The target is a lysozyme inhibitor LprI N-terminal domain-containing protein from Bacteria candidate phyla.

Target sequence: MGWWALPLVLVGFWGITQLDLDCAHKSRSRAQLDRILLAEIETAEDFAQAALGEALGGCLKGADPERCRTETRQRFGTAWTKQKAQIEEKYRRILEEFEVRCRASLT

Starting nanobody, numbered sequentially along the chain: QVQLQESGGGLVQAGDSLRLSCTTSGSSFSRYDFGWFRQAPGEEREFGASINSFGVTNYADSVKGRFTISRDNAKNTVYLQMNSLKAEDTAVYYCAATRMSSLDSESSYQYWGQGTQVTVSS

Co-folded model of the target and the binder:
């Protein structure tokens, strides 16, 4: 959990502080959010792939290296699926809050 | 930004095997998740199989146990190995790619191939 959480915290904080969401320019604001989402996914993916690489290296010393590799890829891939979905949900909520705020400003 | 080209379709008999390939061009193959979808005449396009960037796979119930999706990052190619083919498997098969989740949903995929015809005769 530590390796997975650390990259998310750093990228998420950095991305939030760099957002300049502007109701007058919704298209540009959405494009900025999309770029930040993809950057966070790519950063988290790089850490996850490095952690997988270390774990796969450990399989070389085992009794059944090929089964070890298969099981290890499955475990890390399942964790990555969950982590990626969490990142996407965070950004979906930010976009929803932005759109609600923009509608409210018309009232 | 990613272009997909399917190959390997054709006419086979029920019980036969066939392997489809989906070759990509463009950048960052290893970061994409891929899916195979199929569409029979007069039917909606349906999910068949998916593989994420870590190699985790998912299958529709109708093909589970008979179809195997795999990827070779060194060759920028995704495969669909189809065994024990049935007449019901007759369809145009499409390869698709995405950076997003929900790999069993057609709407999650941004890039699509042209499709390859698979025809299974009885």
């Amino acid at each position: 959990m530590g390796w997975w959480a650390l990259p998310l915290v750093l990228v998420g904080f950095w991305g939030i502080t760099q957002l300049d969401l502007d109701c007058a320019h919704k298209s540009r604001s959405r494009a900025q959010l999309d770029r930040i989402l993809l950057a966070e996914i790519e950063t988290a993916e790089d850490f996850a792939q490095a952690a997988l690489g270390e774990a796969l290296g450990g399989c070389l010393k085992g009794a059944d290296p090929e089964r070890c590799r298969t099981e290890t890829r499955q475990r890390f891939g399942t964790a990555w699926t969950k982590q990626k979905a969490q990142i996407e949900e965070k950004y979906r909520r930010i976009l929803e809050e932005f759109e609600v705020r923009c509608r409210a400003s018309l009232t | 930004q990613v272009q997909l080209q399917e190959s390997g379709g054709g006419l086979v008999q029920a019980g036969d095997s066939l392997r489809l390939s989906c070759t990509t061009s463009g950048s960052s193959f290893s970061r994409y998740d891929f899916g195979w979808f199929r569409q029979a005449p007069g039917e909606e396009r349906e999910f068949g199989a998916s593989i994420n960037s870590f190699g985790v796979t998912n299958y529709a119930d109708s093909v589970k146990g008979r179809f195997t999706i795999s990827r070779d990052n060194a060759k920028n190619t995704v495969y669909l190995q189809m065994n024990s083919l049935k007449a019901e498997d007759t369809a145009v098969y499409y390869c698709a790619a995405t950076r997003m989740s929900s790999l069993d949903s057609e709407s999650s995929y941004q890039y699509w191939g042209q499709g390859t015809q698979v025809t299974v005769s009885s």

Every structure and binding outcome here is a computed prediction, and none comes from an assay.

## Mutant 1

What happens when the nanobody takes R31->N in CDR1 and N52->L in CDR2? The result is a large predicted loss, so the starting design remains the current lead. R31 forms salt bridges with the target's E45 and D46, and N52 hydrogen-bonds to target T81. The mutant gives up both the charge and the polar amide at 52, and it has no reliable pose to show which matters more.

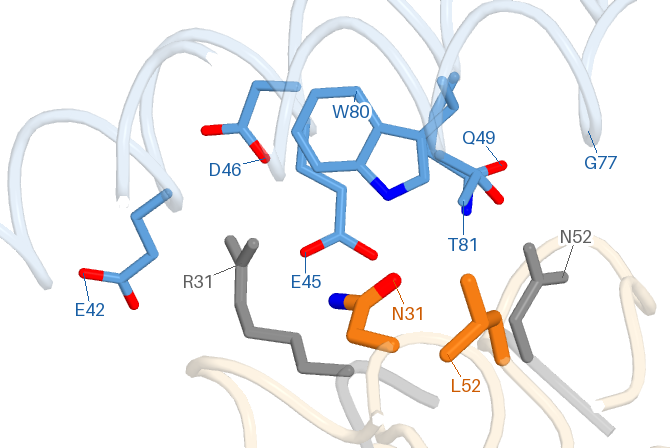
R31->N and N52->L near target E42, E45, D46 and T81, with old side chains gray, new ones orange and target residues blue. Throughout, dashed lines are the polar contacts of just the one model drawn; the description keeps to bonds found in a majority of the models.

## Mutant 2

How does R31->N fare alongside S101->Y in CDR3? Predicted affinity is far lower. S101 holds target E88 through both backbone and side-chain hydrogen bonds, a geometry that bulky tyrosine may not reproduce. With R31 also gone and the docking uncertain, the cause stays open.

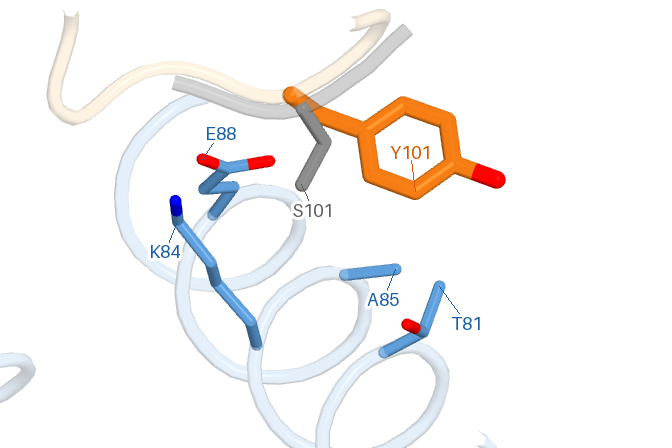
S101->Y near target K84, A85 and E88.

## Mutant 3

What does S53->T do in CDR2? The modelled interface improves, and this mutant becomes the current lead. Threonine keeps serine's hydrogen bond to target E45, now packs against that residue, and adds a backbone hydrogen bond with target Q49. The extra methyl group probably gives a closer fit, enough to outweigh the loss of the salt bridge from binder R99 to target E45.

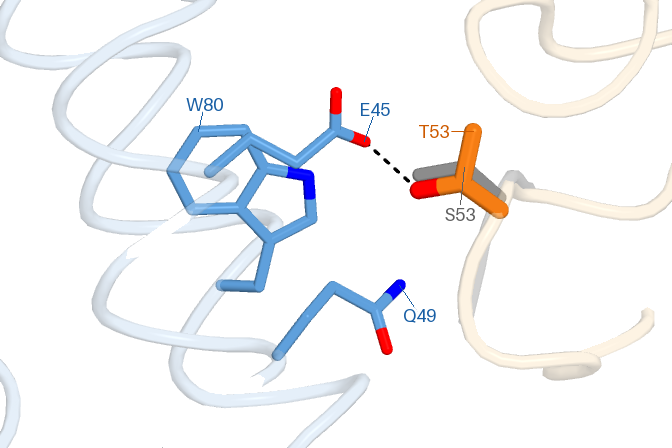
S53->T beside target E45, Q49 and W80.

## Mutant 4

What follows from two tyrosines, V56->Y in CDR2 and R99->Y in CDR3? The mutant scores far below the current lead. Y56 keeps valine's packing on target Q74 and G77 and reaches T78, while binder N52 gains a hydrogen bond to the backbone of target G77. Y99 still lies against target L38 but cannot make arginine's salt bridge with E42, a plausible cost that the new contacts do not repay.

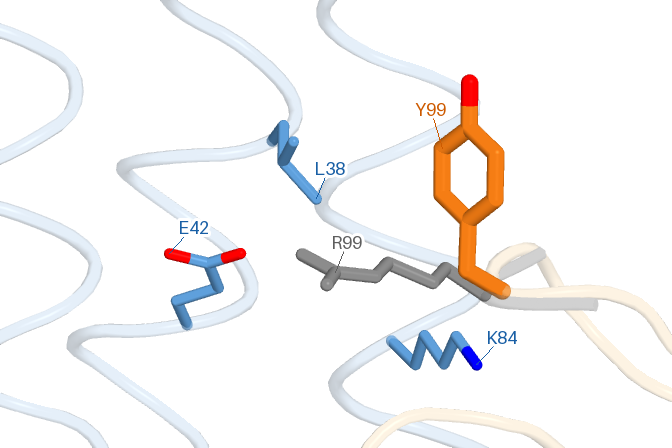
R99->Y near target L38, E42 and K84.

## Mutant 5

How do R31->L and D33->E, both in CDR1, affect the design? The modelled interface deteriorates sharply. E33 preserves aspartate's salt bridge with target K84. L31, however, only grazes target E42 and E45, and arginine's salt bridges to E45 and D46 vanish. A hydrophobic side chain facing this acidic patch is the likelier culprit, though the two substitutions are not separated.

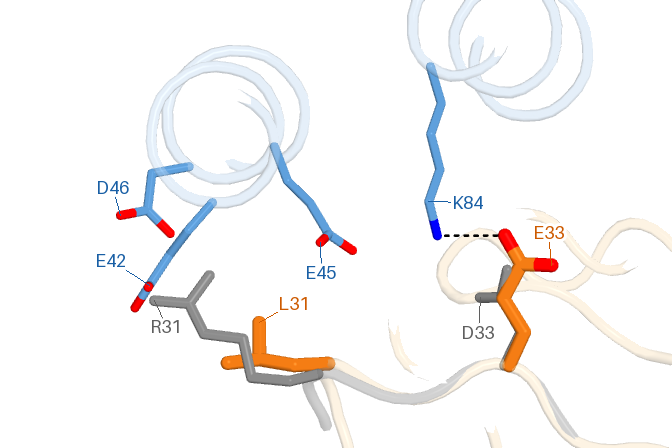
R31->L and D33->E with target E42, E45, D46 and K84.

## Mutant 6

What if R99->Y is paired with S101->D? A large predicted loss follows, with no dependable pose. The pair removes R99's salt bridge to target E42 and puts a negative charge where serine hydrogen-bonds to target E88. Lost attraction and new repulsion could both contribute.

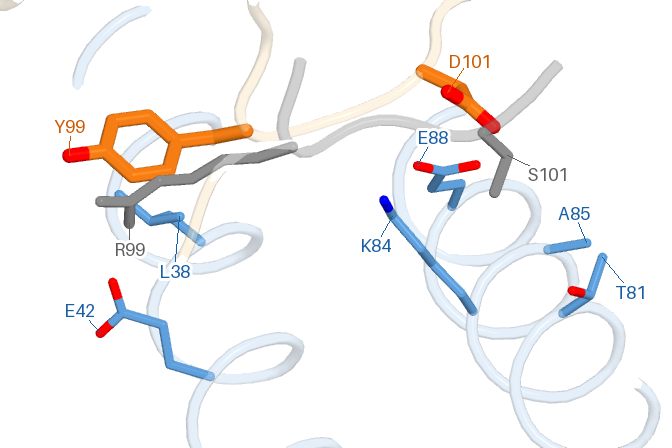
R99->Y and S101->D near target L38, E42, K84 and E88.

## Mutant 7

What comes of combining R31->E with S101->R? Predicted affinity is much lower, and the nanobody cannot be placed with confidence. Arginine at 101 could in principle pair with target E88. Glutamate at 31, though, reverses the charge facing target E45 and D46, probably turning salt bridges into repulsion.

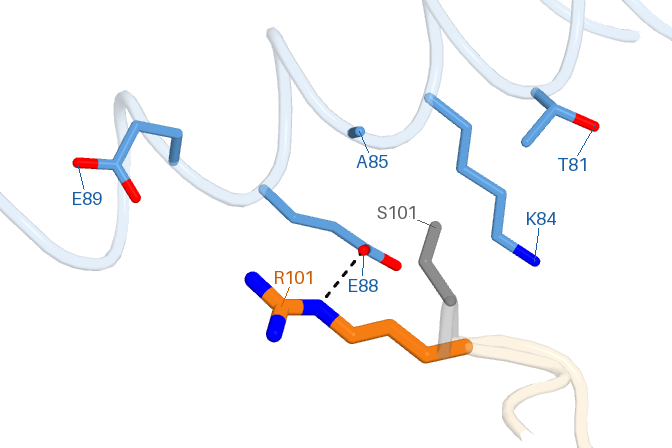
S101->R near target K84, E88 and E89.

## Mutant 8

How does CDR2 respond to N52->T and F54->Y? This mutant scores well below the current lead, by a wide margin. N52 makes only light contact with target G77 and T81 in the lead, whereas F54 nestles among target A48, Q49, L52, F76, G77 and W80. That largely nonpolar pocket may have no place for a hydroxyl group, but without a trustworthy pose N52->T cannot be cleared.

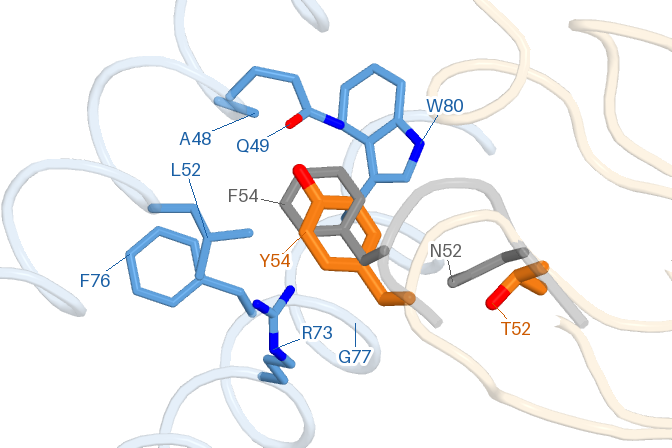
F54->Y and N52->T near target A48, Q49, L52, F76, G77 and W80.

## Mutant 9

What is the effect of R99->D alone? It brings a large predicted loss. Aspartate still touches target L38 but loses both the salt bridge to E42 and the backbone hydrogen bond with target K84. As the only substitution, it shows that position 99 matters, most likely because a long, positive side chain suits the acidic surface there.

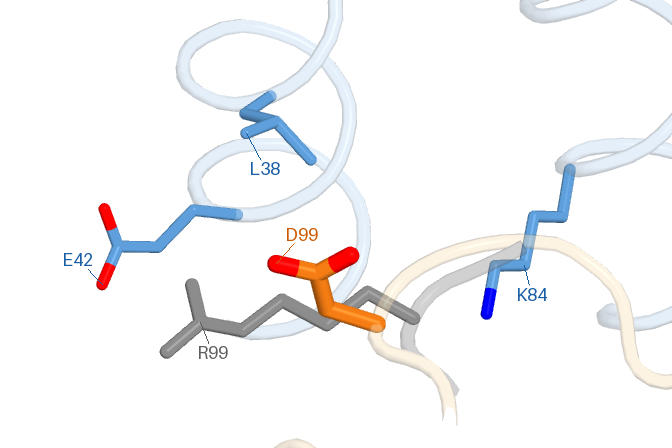
R99->D with target L38, E42 and K84.

## Mutant 10

Where do F54->S and S101->T leave the design? The modelled interface deteriorates badly, and no convincing pose emerges. Serine is too small to replace F54's packing against target L52, F76 and W80. Threonine retains a hydroxyl that might still reach target E88, so the emptied pocket is the more probable cause.

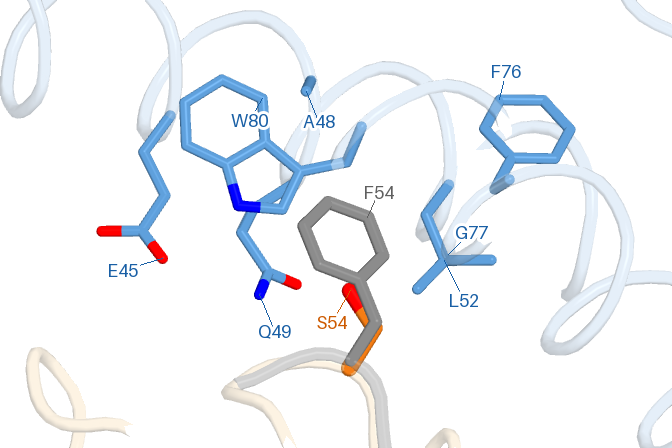
F54->S laid onto the earlier design's pose, among target A48, Q49, L52, F76 and W80.

## Mutant 11

What do V56->I in CDR2 and M100->L in CDR3 bring? They give a predicted gain, and both enter the current lead. I56 packs on target Q74 and G77 just as valine does. L100 keeps methionine's packing on target E88 and its backbone hydrogen bond with K84, but not its contact with L37. No new contact explains the gain, and neither substitution can claim it alone.

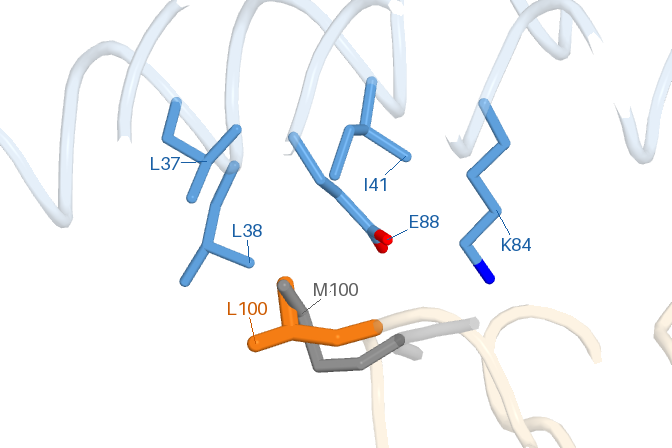
M100->L among target L37, L38, I41, K84 and E88.

## Mutant 12

Does L100->I, a change between isomers, make a difference? Predicted affinity is lower. Isoleucine only brushes target L37, L38 and E88, and the backbone hydrogen bond with target K84 disappears. Branching close to the backbone may keep the loop from sitting as it does with leucine.

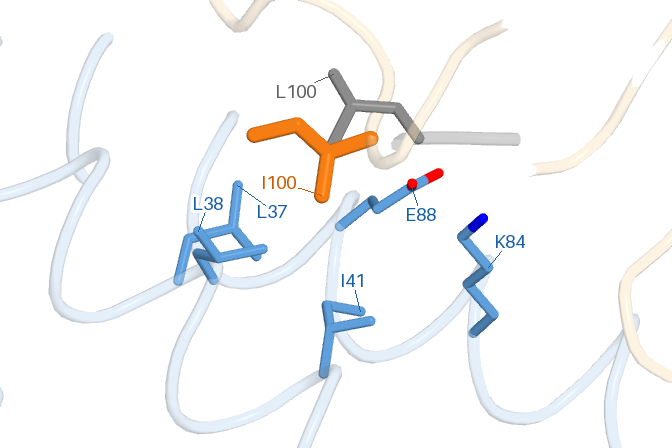
L100->I among target L37, L38, K84 and E88.

## Mutant 13

What happens with L100->M and S101->A together? The mutant scores far below the current lead. M100 makes the same contacts as leucine. A101 packs on target A85 and keeps the backbone hydrogen bond with E88, but loses the side-chain one. Since methionine serves in the earlier leads, the missing hydroxyl is the stronger suspect, although reversing M100->L may add to the cost.

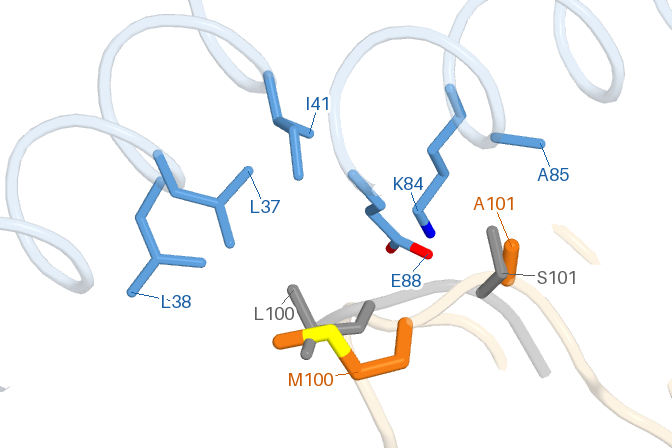
L100->M and S101->A near target L37, K84, A85 and E88.

## Mutant 14

How do two positive charges, L100->K and S101->R, fare in CDR3? The outcome is a predicted loss. K100 forms a salt bridge with target D34 and packs on L37 and L38 instead of E88, while binder R31 gains a salt bridge with target E42. R101 lies against target K84 and A85 but holds E88 only through the backbone. The added contacts may fail to make up for serine's side-chain hydrogen bond.

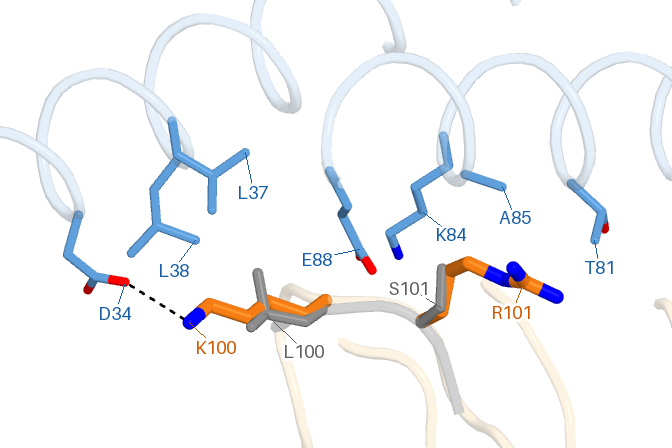
L100->K and S101->R with target D34, L37, L38, K84, A85 and E88.

## Mutant 15

What does T53->L do in CDR2? Predicted affinity is far lower, and the binding pose becomes uncertain. Leucine is bulkier and cannot make threonine's hydrogen bond to target E45. Both serine and threonine are accommodated here, which suggests that the site needs a small side chain with a hydroxyl.

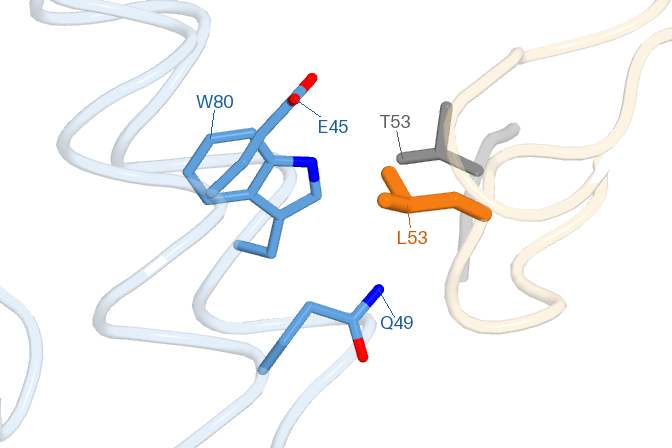
T53->L near target E45, Q49 and W80.

## Mutant 16

What is the result of S102->G and Q110->D in CDR3? The modelled interface improves, and the current lead takes on both. Neither position contacts the target consistently, before or after, but binder T53 gains a hydrogen bond to target W80. An indirect effect on loop shape is possible, though the contacts do not reveal how or which substitution is responsible.

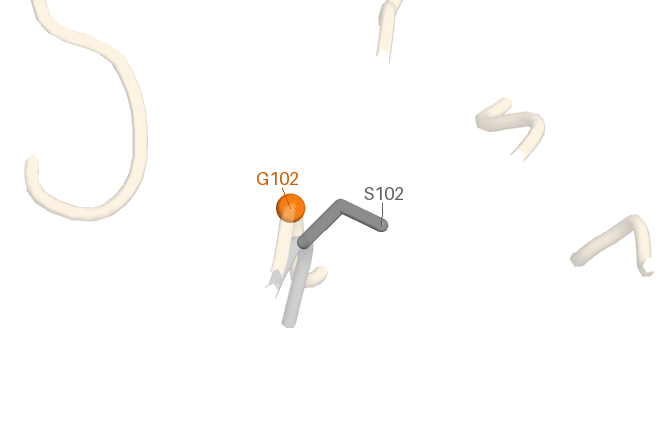
S102->G, with no target residue close enough to be drawn.

## Mutant 17

How does the design respond to R31->F and L100->P? There is a large predicted loss, with no reliable pose. In the current lead, R31 forms salt bridges with target E42, E45 and D46, none of which phenylalanine can make. L100 packs on target L37 and has a backbone hydrogen bond with K84, and proline's rigid ring could distort that arrangement. Either substitution may be enough.

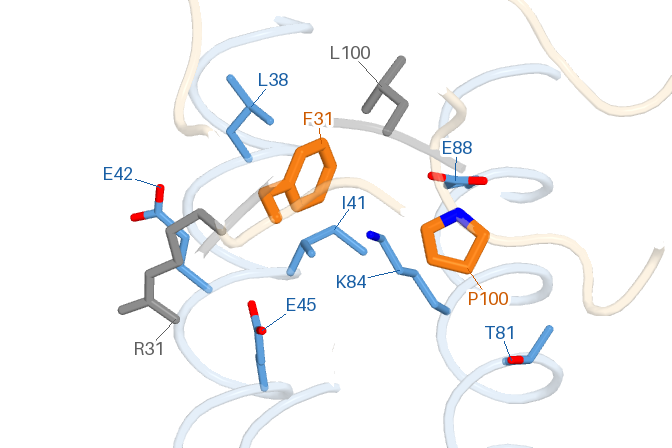
R31->F and L100->P near target L38, E42, E45, K84 and E88.

## Mutant 18

What changes with F54->L alone? The mutant scores below the current lead. Leucine still packs on target Q49 and W80 but loses A48, L52, F76 and G77. Being hydrophobic is apparently not sufficient, and the broad phenyl ring seems to fill this pocket better.

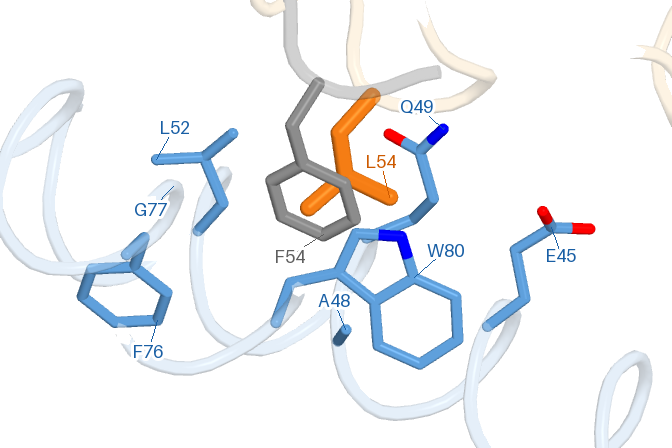
F54->L among target A48, Q49, L52, F76, G77 and W80.

## Mutant 19

What does R99->Y do by itself? The modelled interface deteriorates. Tyrosine keeps the backbone hydrogen bond with target K84 and packs on L38, but gives up the salt bridge to E42. Together with R99->D, this points to the positive charge as the feature that packing cannot replace.

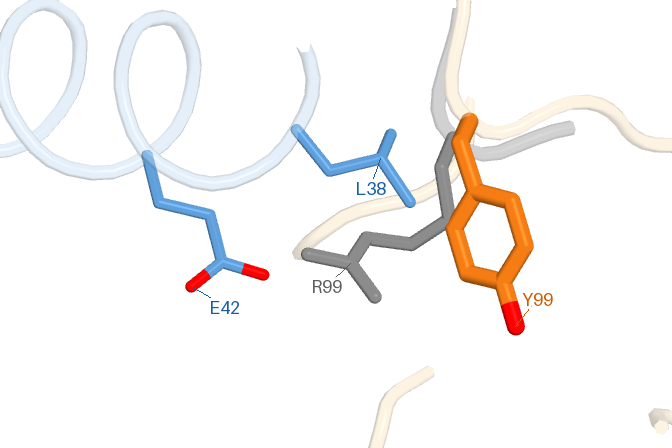
R99->Y beside target L38 and E42.

## What the target wants

The best design overall is mutant 16, carrying S53->T, V56->I, M100->L, S102->G and Q110->D. It scores far above the starting nanobody, and its interface is predicted with confidence.

Final sequence: QVQLQESGGGLVQAGDSLRLSCTTSGSSFSRYDFGWFRQAPGEEREFGASINTFGITNYADSVKGRFTISRDNAKNTVYLQMNSLKAEDTAVYYCAATRLSGLDSESSYDYWGQGTQVTVSS

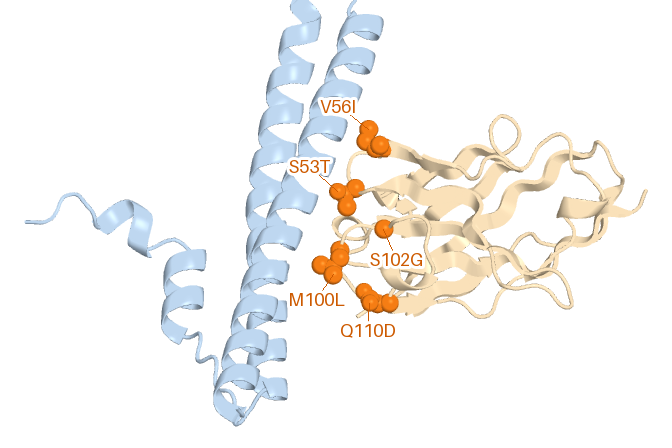
The final complex, with the target pale blue, the binder pale orange and side chains that differ from the start as orange spheres.

The predictions favor arginines at binder positions 31 and 99, facing the target's acidic E42, E45 and D46. The evidence is most direct for R99, since R31 is only ever changed in pairs. Binder D33 supplies the opposite charge to target K84.

In CDR2, they favor phenylalanine at 54 to fill the pocket around target L52, F76 and W80, and threonine at 53 to hydrogen-bond with target E45 and W80. Binder N52 bonds to target T81, and I56 covers target Q74 and G77.

In CDR3, they favor leucine at 100, whose backbone bonds to target K84, and serine at 101, whose hydroxyl reaches target E88. G102 and D110 help as a pair without steady contact.

The models argue against removing or reversing either arginine's charge, shrinking F54, putting a bulky hydrophobe at 53, using isoleucine at 100, or giving up S101. Extra contacts elsewhere do not rescue the mutants that sacrifice these charge pairs and hydrogen bonds.